Designing a minibinder for an ABM domain-containing protein

An isoleucine projects from a helix of the target, an ABM domain-containing protein from Spirochaetota, with arginines and an aspartate nearby. Our starting design, a 76-residue minibinder, lays its second and third helices across this site. Every structure and binding effect described here is computed, not measured.

Target sequence: MYVIIVDIIVKDGFEDRYRDAVMIHARTCLSLEESCLRFDVLQAPGDARRFTLCEAYPDEATFMNVHRKTAHFERYLETTTAWVQSKDARTFTRLYPED

Starting binder: NSLEEWARETFEKLLREARENGLSAADLLDMIWEALMEREFESFAEKDRVMDLFFKLLREALREAASSSSSSSSSQ

Co-folded model of the target and the binder:
Amino acid sequence: MYVIIVDIIVKDGFEDRYRDAVMIHARTCLSLEESCLRFDVLQAPGDARRFTLCEAYPDEATFMNVHRKTAHFERYLETTTAWVQSKDARTFTRLYPED
Amino acid sequence: NSLEEWARETFEKLLREARENGLSAADLLDMIWEALMEREFESFAEKDRVMDLFFKLLREALREAASSSSSSSSSQ
């Protein structure tokens, strides 16, 4: 299983807009992509600008060639990129629990 | 009650518009996205219920479109 953890800091004043947009994006992925196995949206309890996304897919190829190529992924990026101050994505192979 | 009624009415309007104008599934998703971004919800729970309903209705509509194409070839 391929896991992606994305740490996001949004620009001041865009916290609510980003939260709303990423919530719609997460639900869209979980509803329309059979291969989207997890999409957690987390917000830091002491910093409304700070979000963490935890996503899971069967493998890297599915993430790159299916998820990243969806129309709703492109919409999410187009809408939210201007609101983001910084973004850091880390990728993992899940060792435990096994698939 | 009024939230679910709004959601169903909104989806029906968007679906009808998409069908009447020959719009793609991607265009319908954009229209749904805009409707969700424009409405103020009292809570995350309300927004989540509306999204759940929209995507349920979307999946049903996409399934019907596939069946409709198959049905028109039922003489096969």
């Amino acid at each position: 299983m391929y896991v992606i953890i994305v740490d996001i800091i949004v620009k001041d004043g865009f916290e609510d807009r980003y939260r709303d947009a990423v919530m719609i994006h997460a639900r869209t992925c979980l509803s329309l992509e059979e291969s989207c196995l997890r999409f957690d949206v987390l917000q830091a309890p002491g910093d409304a600008r700070r979000f963490t996304l935890c996503e899971a897919y069967p493998d890297e190829a599915t993430f790159m060639n299916v998820h990243r190529k969806t129309a709703h992924f492109e919409r999410y990026l187009e809408t939210t990129t201007a609101w983001v101050q910084s973004k850091d994505a880390r990728t993992f192979t899940r060792l435990y629990p096994e698939d | 009650n009024s939230l679910e009624e709004w959601a169903r009415e909104t989806f029906e309007k968007l679906l009808r518009e998409a069908r009447e104008n020959g719009l793609s599934a991607a265009d319908l998703l954009d229209m749904i996205w805009e409707a969700l971004m424009e409405r103020e919800f009292e809570s995350f729970a309300e927004k989540d219920r509306v999204m759940d309903l929209f995507f349920k209705l979307l999946r049903e509509a996409l399934r019907e479109a596939a069946s409709s194409s198959s049905s028109s070839s039922s003489s096969q």

From helix 2, the binder's Trp33, Leu36 and Met37 gather around that isoleucine, Ile24, while its Asp30 and Glu34 form salt bridges with target Arg75. From helix 3, binder Met51 and Phe55 lie along the target helix, Lys47 pairs with target Asp20, and Asp48 and Asp52 pair with target Arg27. Each candidate mutates the current lead, the best binder so far.

1. Does the A66R candidate lose or gain affinity relative to the starting design? Prediction: It gains affinity. Position 66, in binder helix 3, makes no lasting target contact as either alanine or arginine. Elsewhere, binder Lys47 and Met51 settle against target Asp20, and binder Phe55 reaches target Ile24. Binder Trp33 leaves target His25 and Tyr76, and binder Glu34 loses its salt bridge. These shifts do not clearly explain the gain. A66R is carried forward in the current lead.

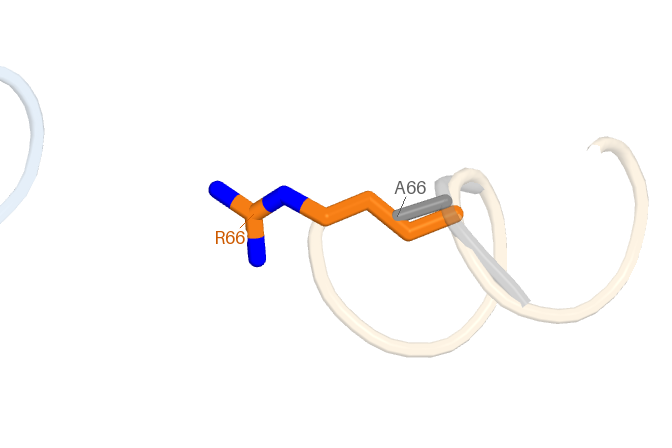
A66R is shown with the old side chain gray and the new one orange; target residues, blue in close-ups, are too distant to appear here. These views use one predicted model apiece and draw its polar contacts as dashes; the text follows the consensus of the predictions, so the two can differ.

2. What is the net effect on binding when the current lead takes on D52H? Prediction: A net loss. In helix 3, the binder's salt bridge to target Arg27 gives way to a histidine resting against that arginine, and several other contacts shift. The missing charge need not be the cause, since the rigid ring may simply fit poorly here. The lead keeps Asp52.

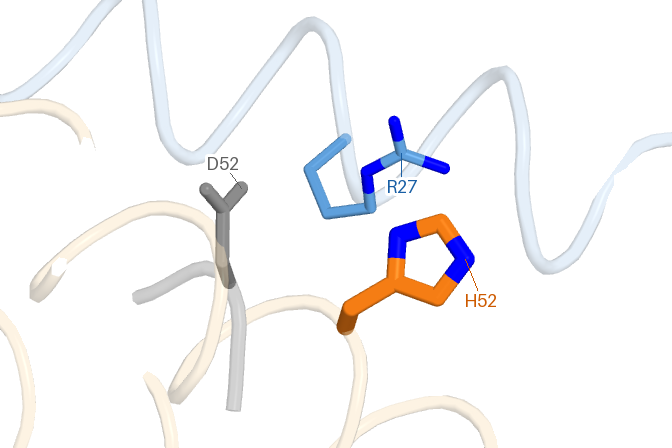
D52H is shown with target Arg27.

3. If W33E went into the binder, would the complex be more or less stable? Prediction: Less stable. The tryptophan on helix 2 spans target Ala21, Ile24 and Thr79, whereas glutamate touches only Ile24. A smaller, charged side chain probably covers this largely nonpolar patch less well than a broad ring, and Trp33 stays.

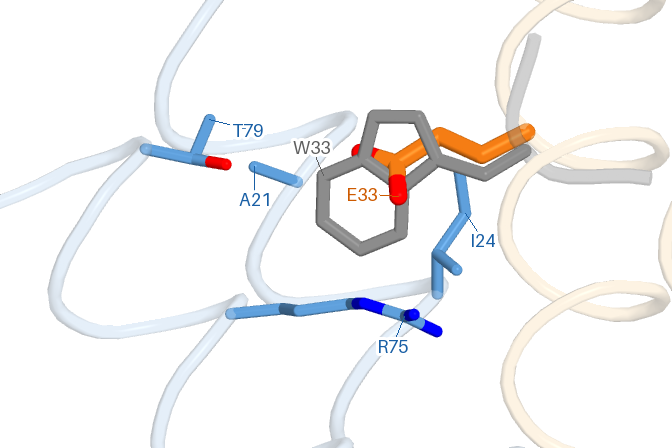
W33E is shown with target Ala21, Ile24, Arg75 and Thr79.

4. Is affinity gained or lost when D30V, E34L, F44H and F55E are combined? Prediction: A great deal is lost, and no reliable bound arrangement emerges. In the lead, binder Asp30 pairs with target Arg75, while binder Glu34 has no regular partner. On helix 3, Phe44 meets target Arg19 and Met23, and Phe55 covers target Ile24, Arg27 and Thr28. Putting a charge in place of that last ring may be costly, but the four effects cannot be separated. None of the mutations is kept.

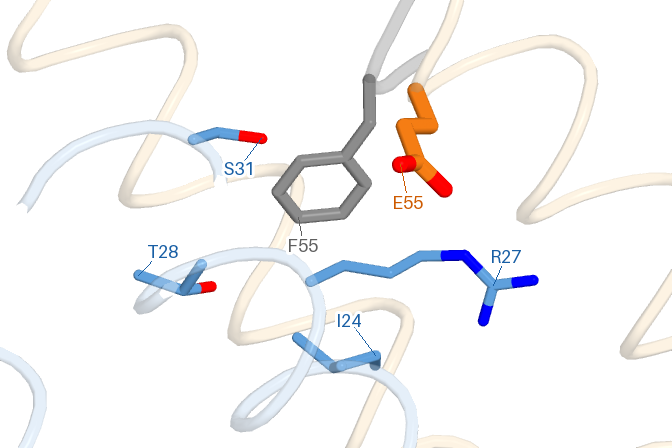
F55E is shown with target Ile24, Arg27, Thr28 and Ser31.

5. What does L36K do to binding overall? Prediction: A large net loss. Leu36, on binder helix 2, sits against target Ile24, one hydrocarbon side chain on another. With lysine, the binder cannot be placed with confidence, plausibly because a charged group would have to shed water to lie there. Leucine remains.

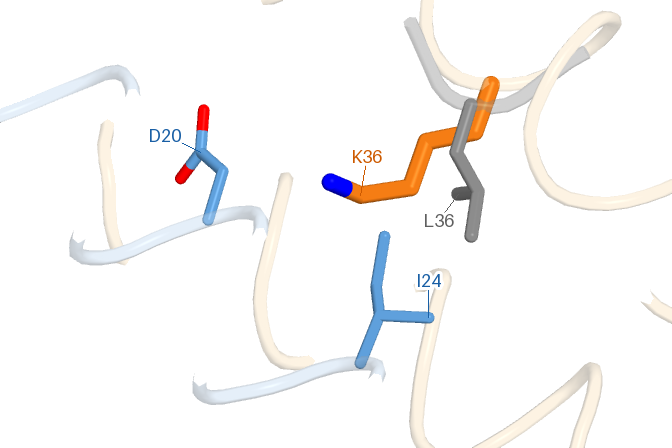
L36K is shown with target Asp20 and Ile24.

6. Would D52Q make the complex more or less stable? Prediction: About equally stable. Glutamine gives up the salt bridge from helix 3 to target Arg27 but still lies against it, while binder Glu34 regains its bridge to target Arg75. Histidine makes those same exchanges and fares worse, which suggests that shape or flexibility matters more than charge at position 52. The lead is unchanged.

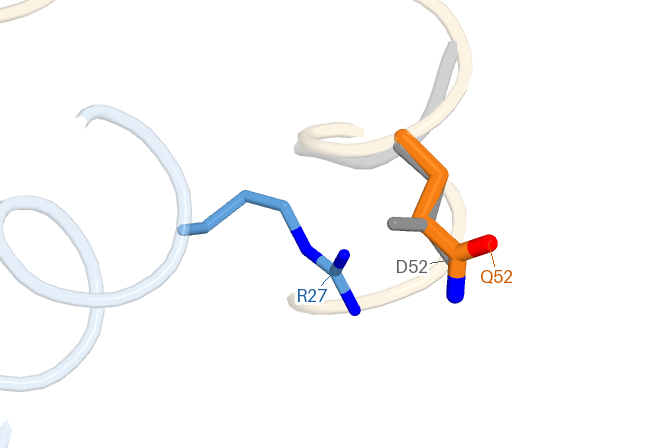
D52Q is shown with target Arg27.

7. Does the L29Q candidate lose or gain affinity against the current lead? Prediction: It loses affinity. Leu29, on binder helix 2, leans on target Thr28, and the glutamine version has no dependable pose. Threonine offers a methyl group as well as a hydroxyl, so leucine may supply a nonpolar fit that an amide cannot. The mutation is dropped.

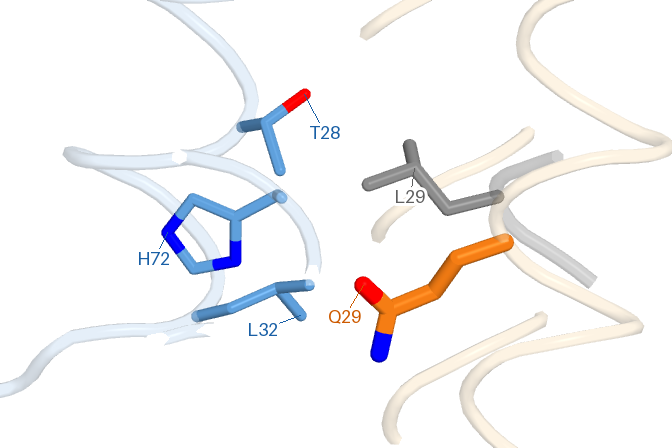
L29Q is shown with target Thr28, Leu32 and His72.

8. What is the net effect of L29R, at the same position? Prediction: A large loss in binding. A long, charged side chain replaces the leucine beside target Thr28, and its contacts cannot be assigned. Taken with glutamine, this suggests that the spot prefers a compact, nonpolar residue. Leu29 stays.

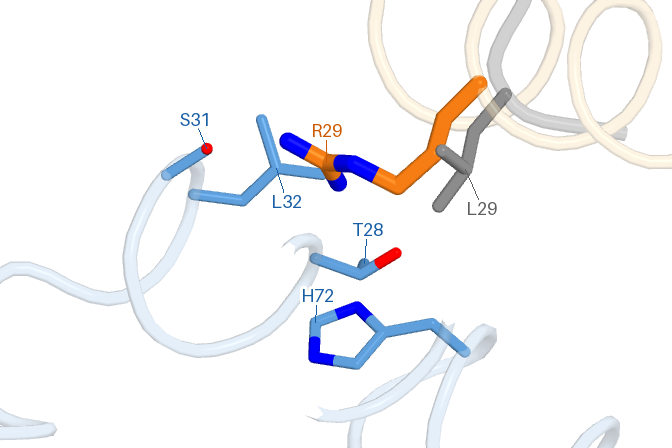
L29R is shown with target Thr28, Ser31, Leu32 and His72.

9. With M51N in the binder, is the complex more or less stable? Prediction: Much less stable. From helix 3, methionine stretches across target Asp20, Ile24 and Arg27. Asparagine leaves the binding geometry uncertain, and it probably lacks the reach and pliable, nonpolar shape to fill that space. The lead retains Met51.

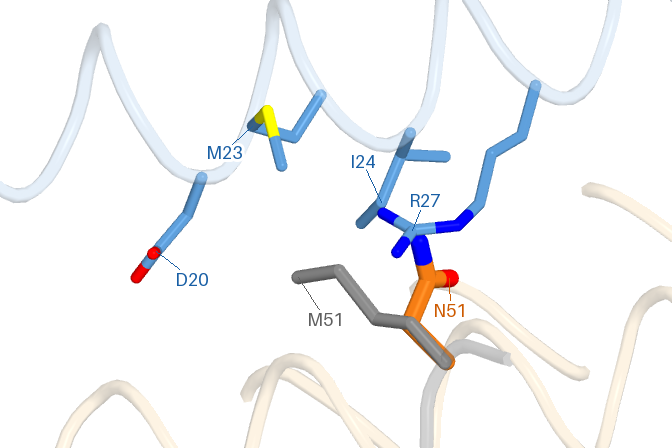
M51N is shown with target Asp20, Met23, Ile24 and Arg27.

10. Does affinity rise or fall with D30E, L36G, F55E and L62E together? Prediction: It falls sharply, with no convincing pose. On helix 2, the mutations lengthen the acid paired with target Arg75 and remove a side chain from target Ile24. On helix 3, acids replace Phe55 and Leu62, the latter only grazing target Ser31 and Leu32. Lost nonpolar contact and a helix loosened by glycine are both plausible causes, though neither is isolated. All four are discarded.

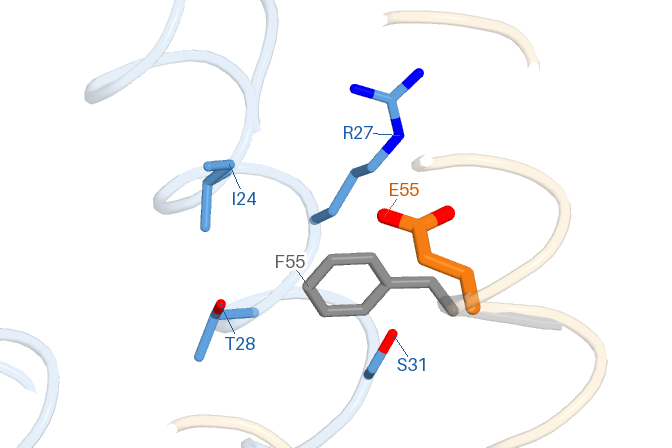
F55E, one of this candidate's mutations, is shown with target Ile24, Arg27, Thr28 and Ser31.

11. How does binding change on balance with R59I? Prediction: A net loss. Arg59, on binder helix 3, rests against target Ser31, and with isoleucine the binder's placement is unclear. A long, flexible side chain with a polar tip may suit this serine's surroundings better than a short, branched hydrocarbon. Isoleucine is not adopted.

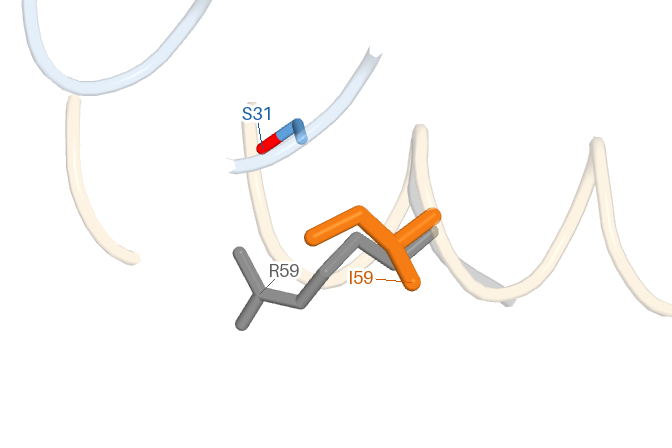
R59I is shown with target Ser31.

12. If L29Q, D52E, F55E and L58V all went in, would the complex be more or less stable? Prediction: Far less stable, and the new contacts cannot be read. In the lead, binder Leu29 and Phe55 share target Thr28, binder Asp52 pairs with target Arg27, and Leu58 on helix 3 has no consistent target contact. L29Q is already unfavorable alone, and F55E recurs in poorly faring combinations, but each mutation's share here is unknown. The lead stands.

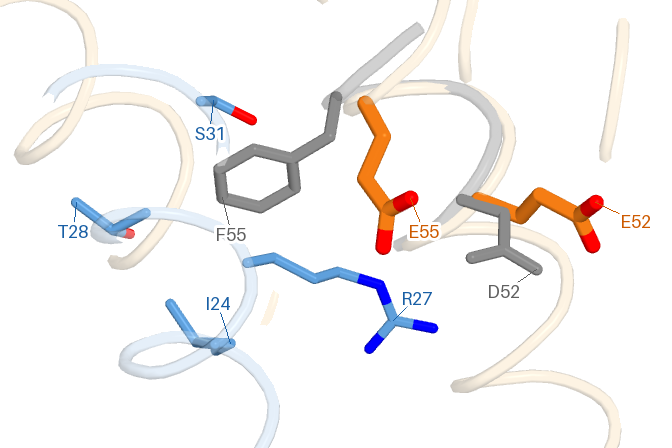
F55E and D52E are shown with target Ile24, Arg27, Thr28 and Ser31.

13. Does the D30N candidate gain or lose affinity? Prediction: It loses affinity. Aspartate on helix 2 both lies against target Arg75 and forms a salt bridge with it, whereas asparagine offers only a hydrogen bond. Because the two side chains are nearly the same size, the negative charge is probably what helps. Asp30 is kept.

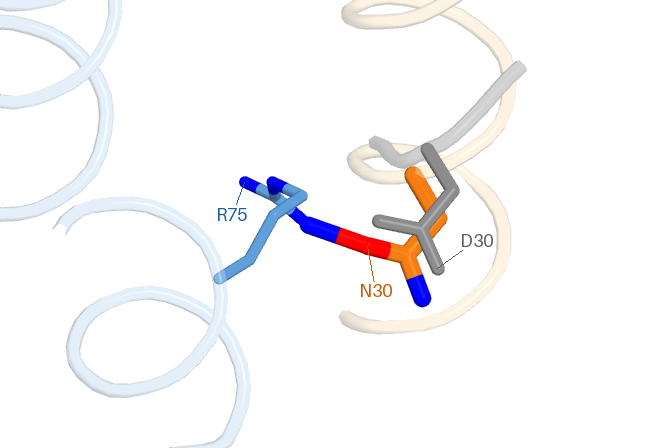
D30N is shown with target Arg75.

14. What is the net effect on binding of L23G, A26L, F41Y and R59K together? Prediction: A large net gain. On binder helix 2, Ala26 only brushes target Ala71, but leucine nestles against target Ala71, His72 and Arg75. Binder Asp30 stops packing against that arginine while keeping its salt bridge. The binder's loop positions 23 and 41 have no lasting target contact before or after, and its Lys59 preserves the contact with target Ser31. The added leucine surface is an appealing explanation, but the gain belongs to the set. All four mutations join A66R in the current lead.

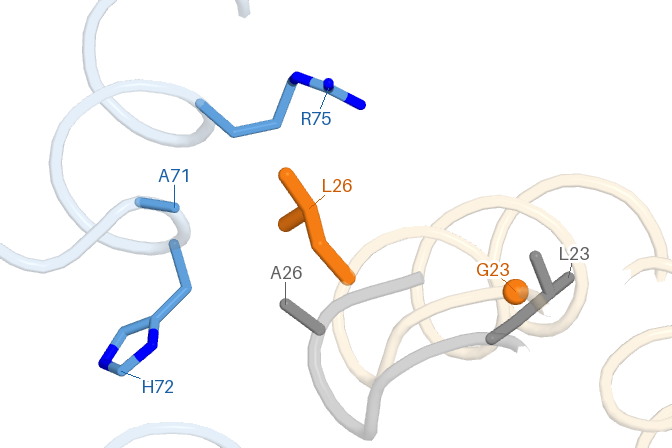
A26L and L23G are shown with target Ala71, His72 and Arg75.

15. Would the complex be more or less stable with F55D? Prediction: Much less stable. The ring on helix 3 covers target Ile24, Arg27 and Thr28, and aspartate yields no trustworthy pose. An acid near an arginine can look attractive, but it apparently cannot replace a broad nonpolar surface. This agrees with the combinations containing F55E, and Phe55 stays.

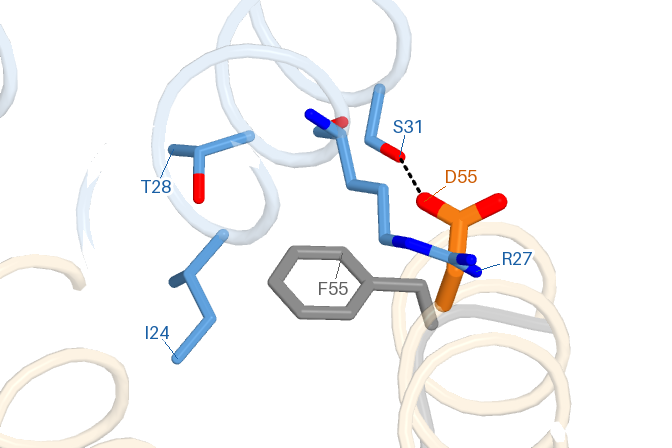
F55D is shown with target Ile24, Arg27, Thr28 and Ser31.

16. Is affinity lost or gained with M51L? Prediction: Much of it is lost. In the current lead, this helix 3 methionine touches target Asp20, Met23, Ile24 and Arg27, while the leucine version finds no well-defined position. Since nonpolar leucine fares badly, as polar asparagine does, the site seems to need methionine's long, unbranched shape. Met51 remains.

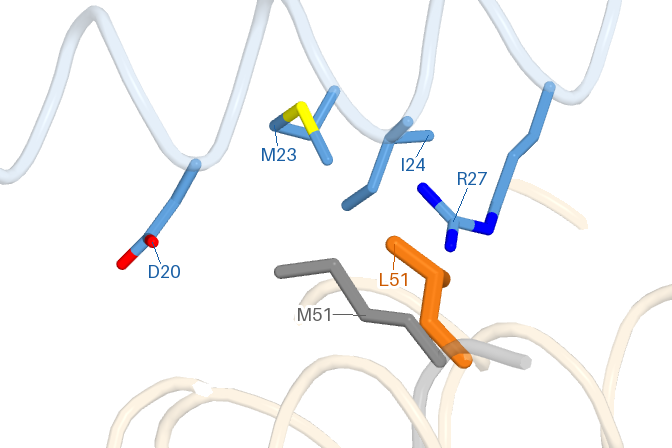
M51L is shown with target Asp20, Met23, Ile24 and Arg27.

17. What is the net effect on binding when the current lead takes on F44N? Prediction: A net gain. Phenylalanine on helix 3 contacts target Arg19 and Met23, whereas asparagine keeps only Arg19. Binder Asp48 switches its salt bridge from target Arg27 to Arg19, and binder Lys47 no longer sits close to the like charge of Arg19. The smaller, polar residue may let these charges pair more comfortably. F44N is carried forward.

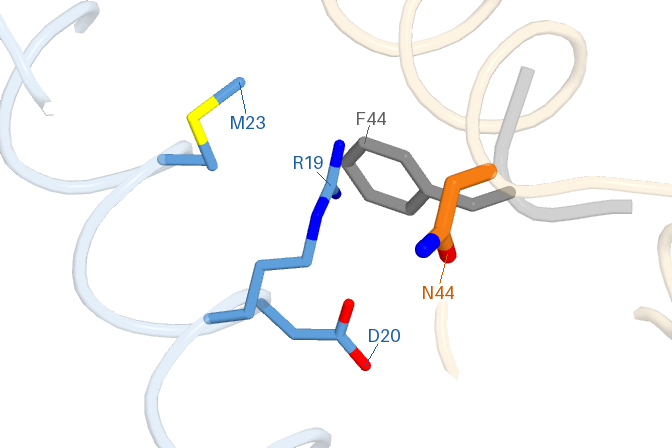
F44N is shown with target Arg19, Asp20 and Met23.

The best design overall is candidate 17, which carries L23G, A26L, F41Y, F44N, R59K and A66R. It is predicted to bind far better than the start, through a confidently modelled interface.

Final binder: NSLEEWARETFEKLLREARENGGSALDLLDMIWEALMEREYESNAEKDRVMDLFFKLLKEALREARSSSSSSSSSQ

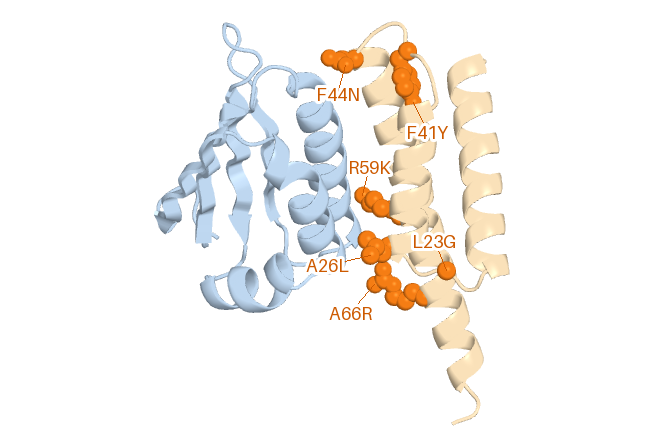
The final complex is shown with the target pale blue, the binder pale orange and the side chains that differ from the start as orange spheres.

What does this target want from a binder? The predictions favor nonpolar cover over target Ile24 and Thr28. The binder supplies it with leucines at 29 and 36, large aromatic rings at 33 and 55, and a flexible methionine at 51. Charged or polar replacements at these positions are best avoided, as is leucine at 51.

Around that core, the predictions favor aspartate at binder position 30, facing target Arg75, and a small polar asparagine at 44, beside target Arg19. Binder position 52 accepts aspartate or glutamine more readily than histidine, and 59 appears to suit a long, basic side chain better than isoleucine. Leucine at binder position 26 extends the interface over target Ala71 and His72, although its predicted benefit is seen only alongside L23G, F41Y and R59K. Arginine at binder position 66 is also favored, for reasons the contacts leave open.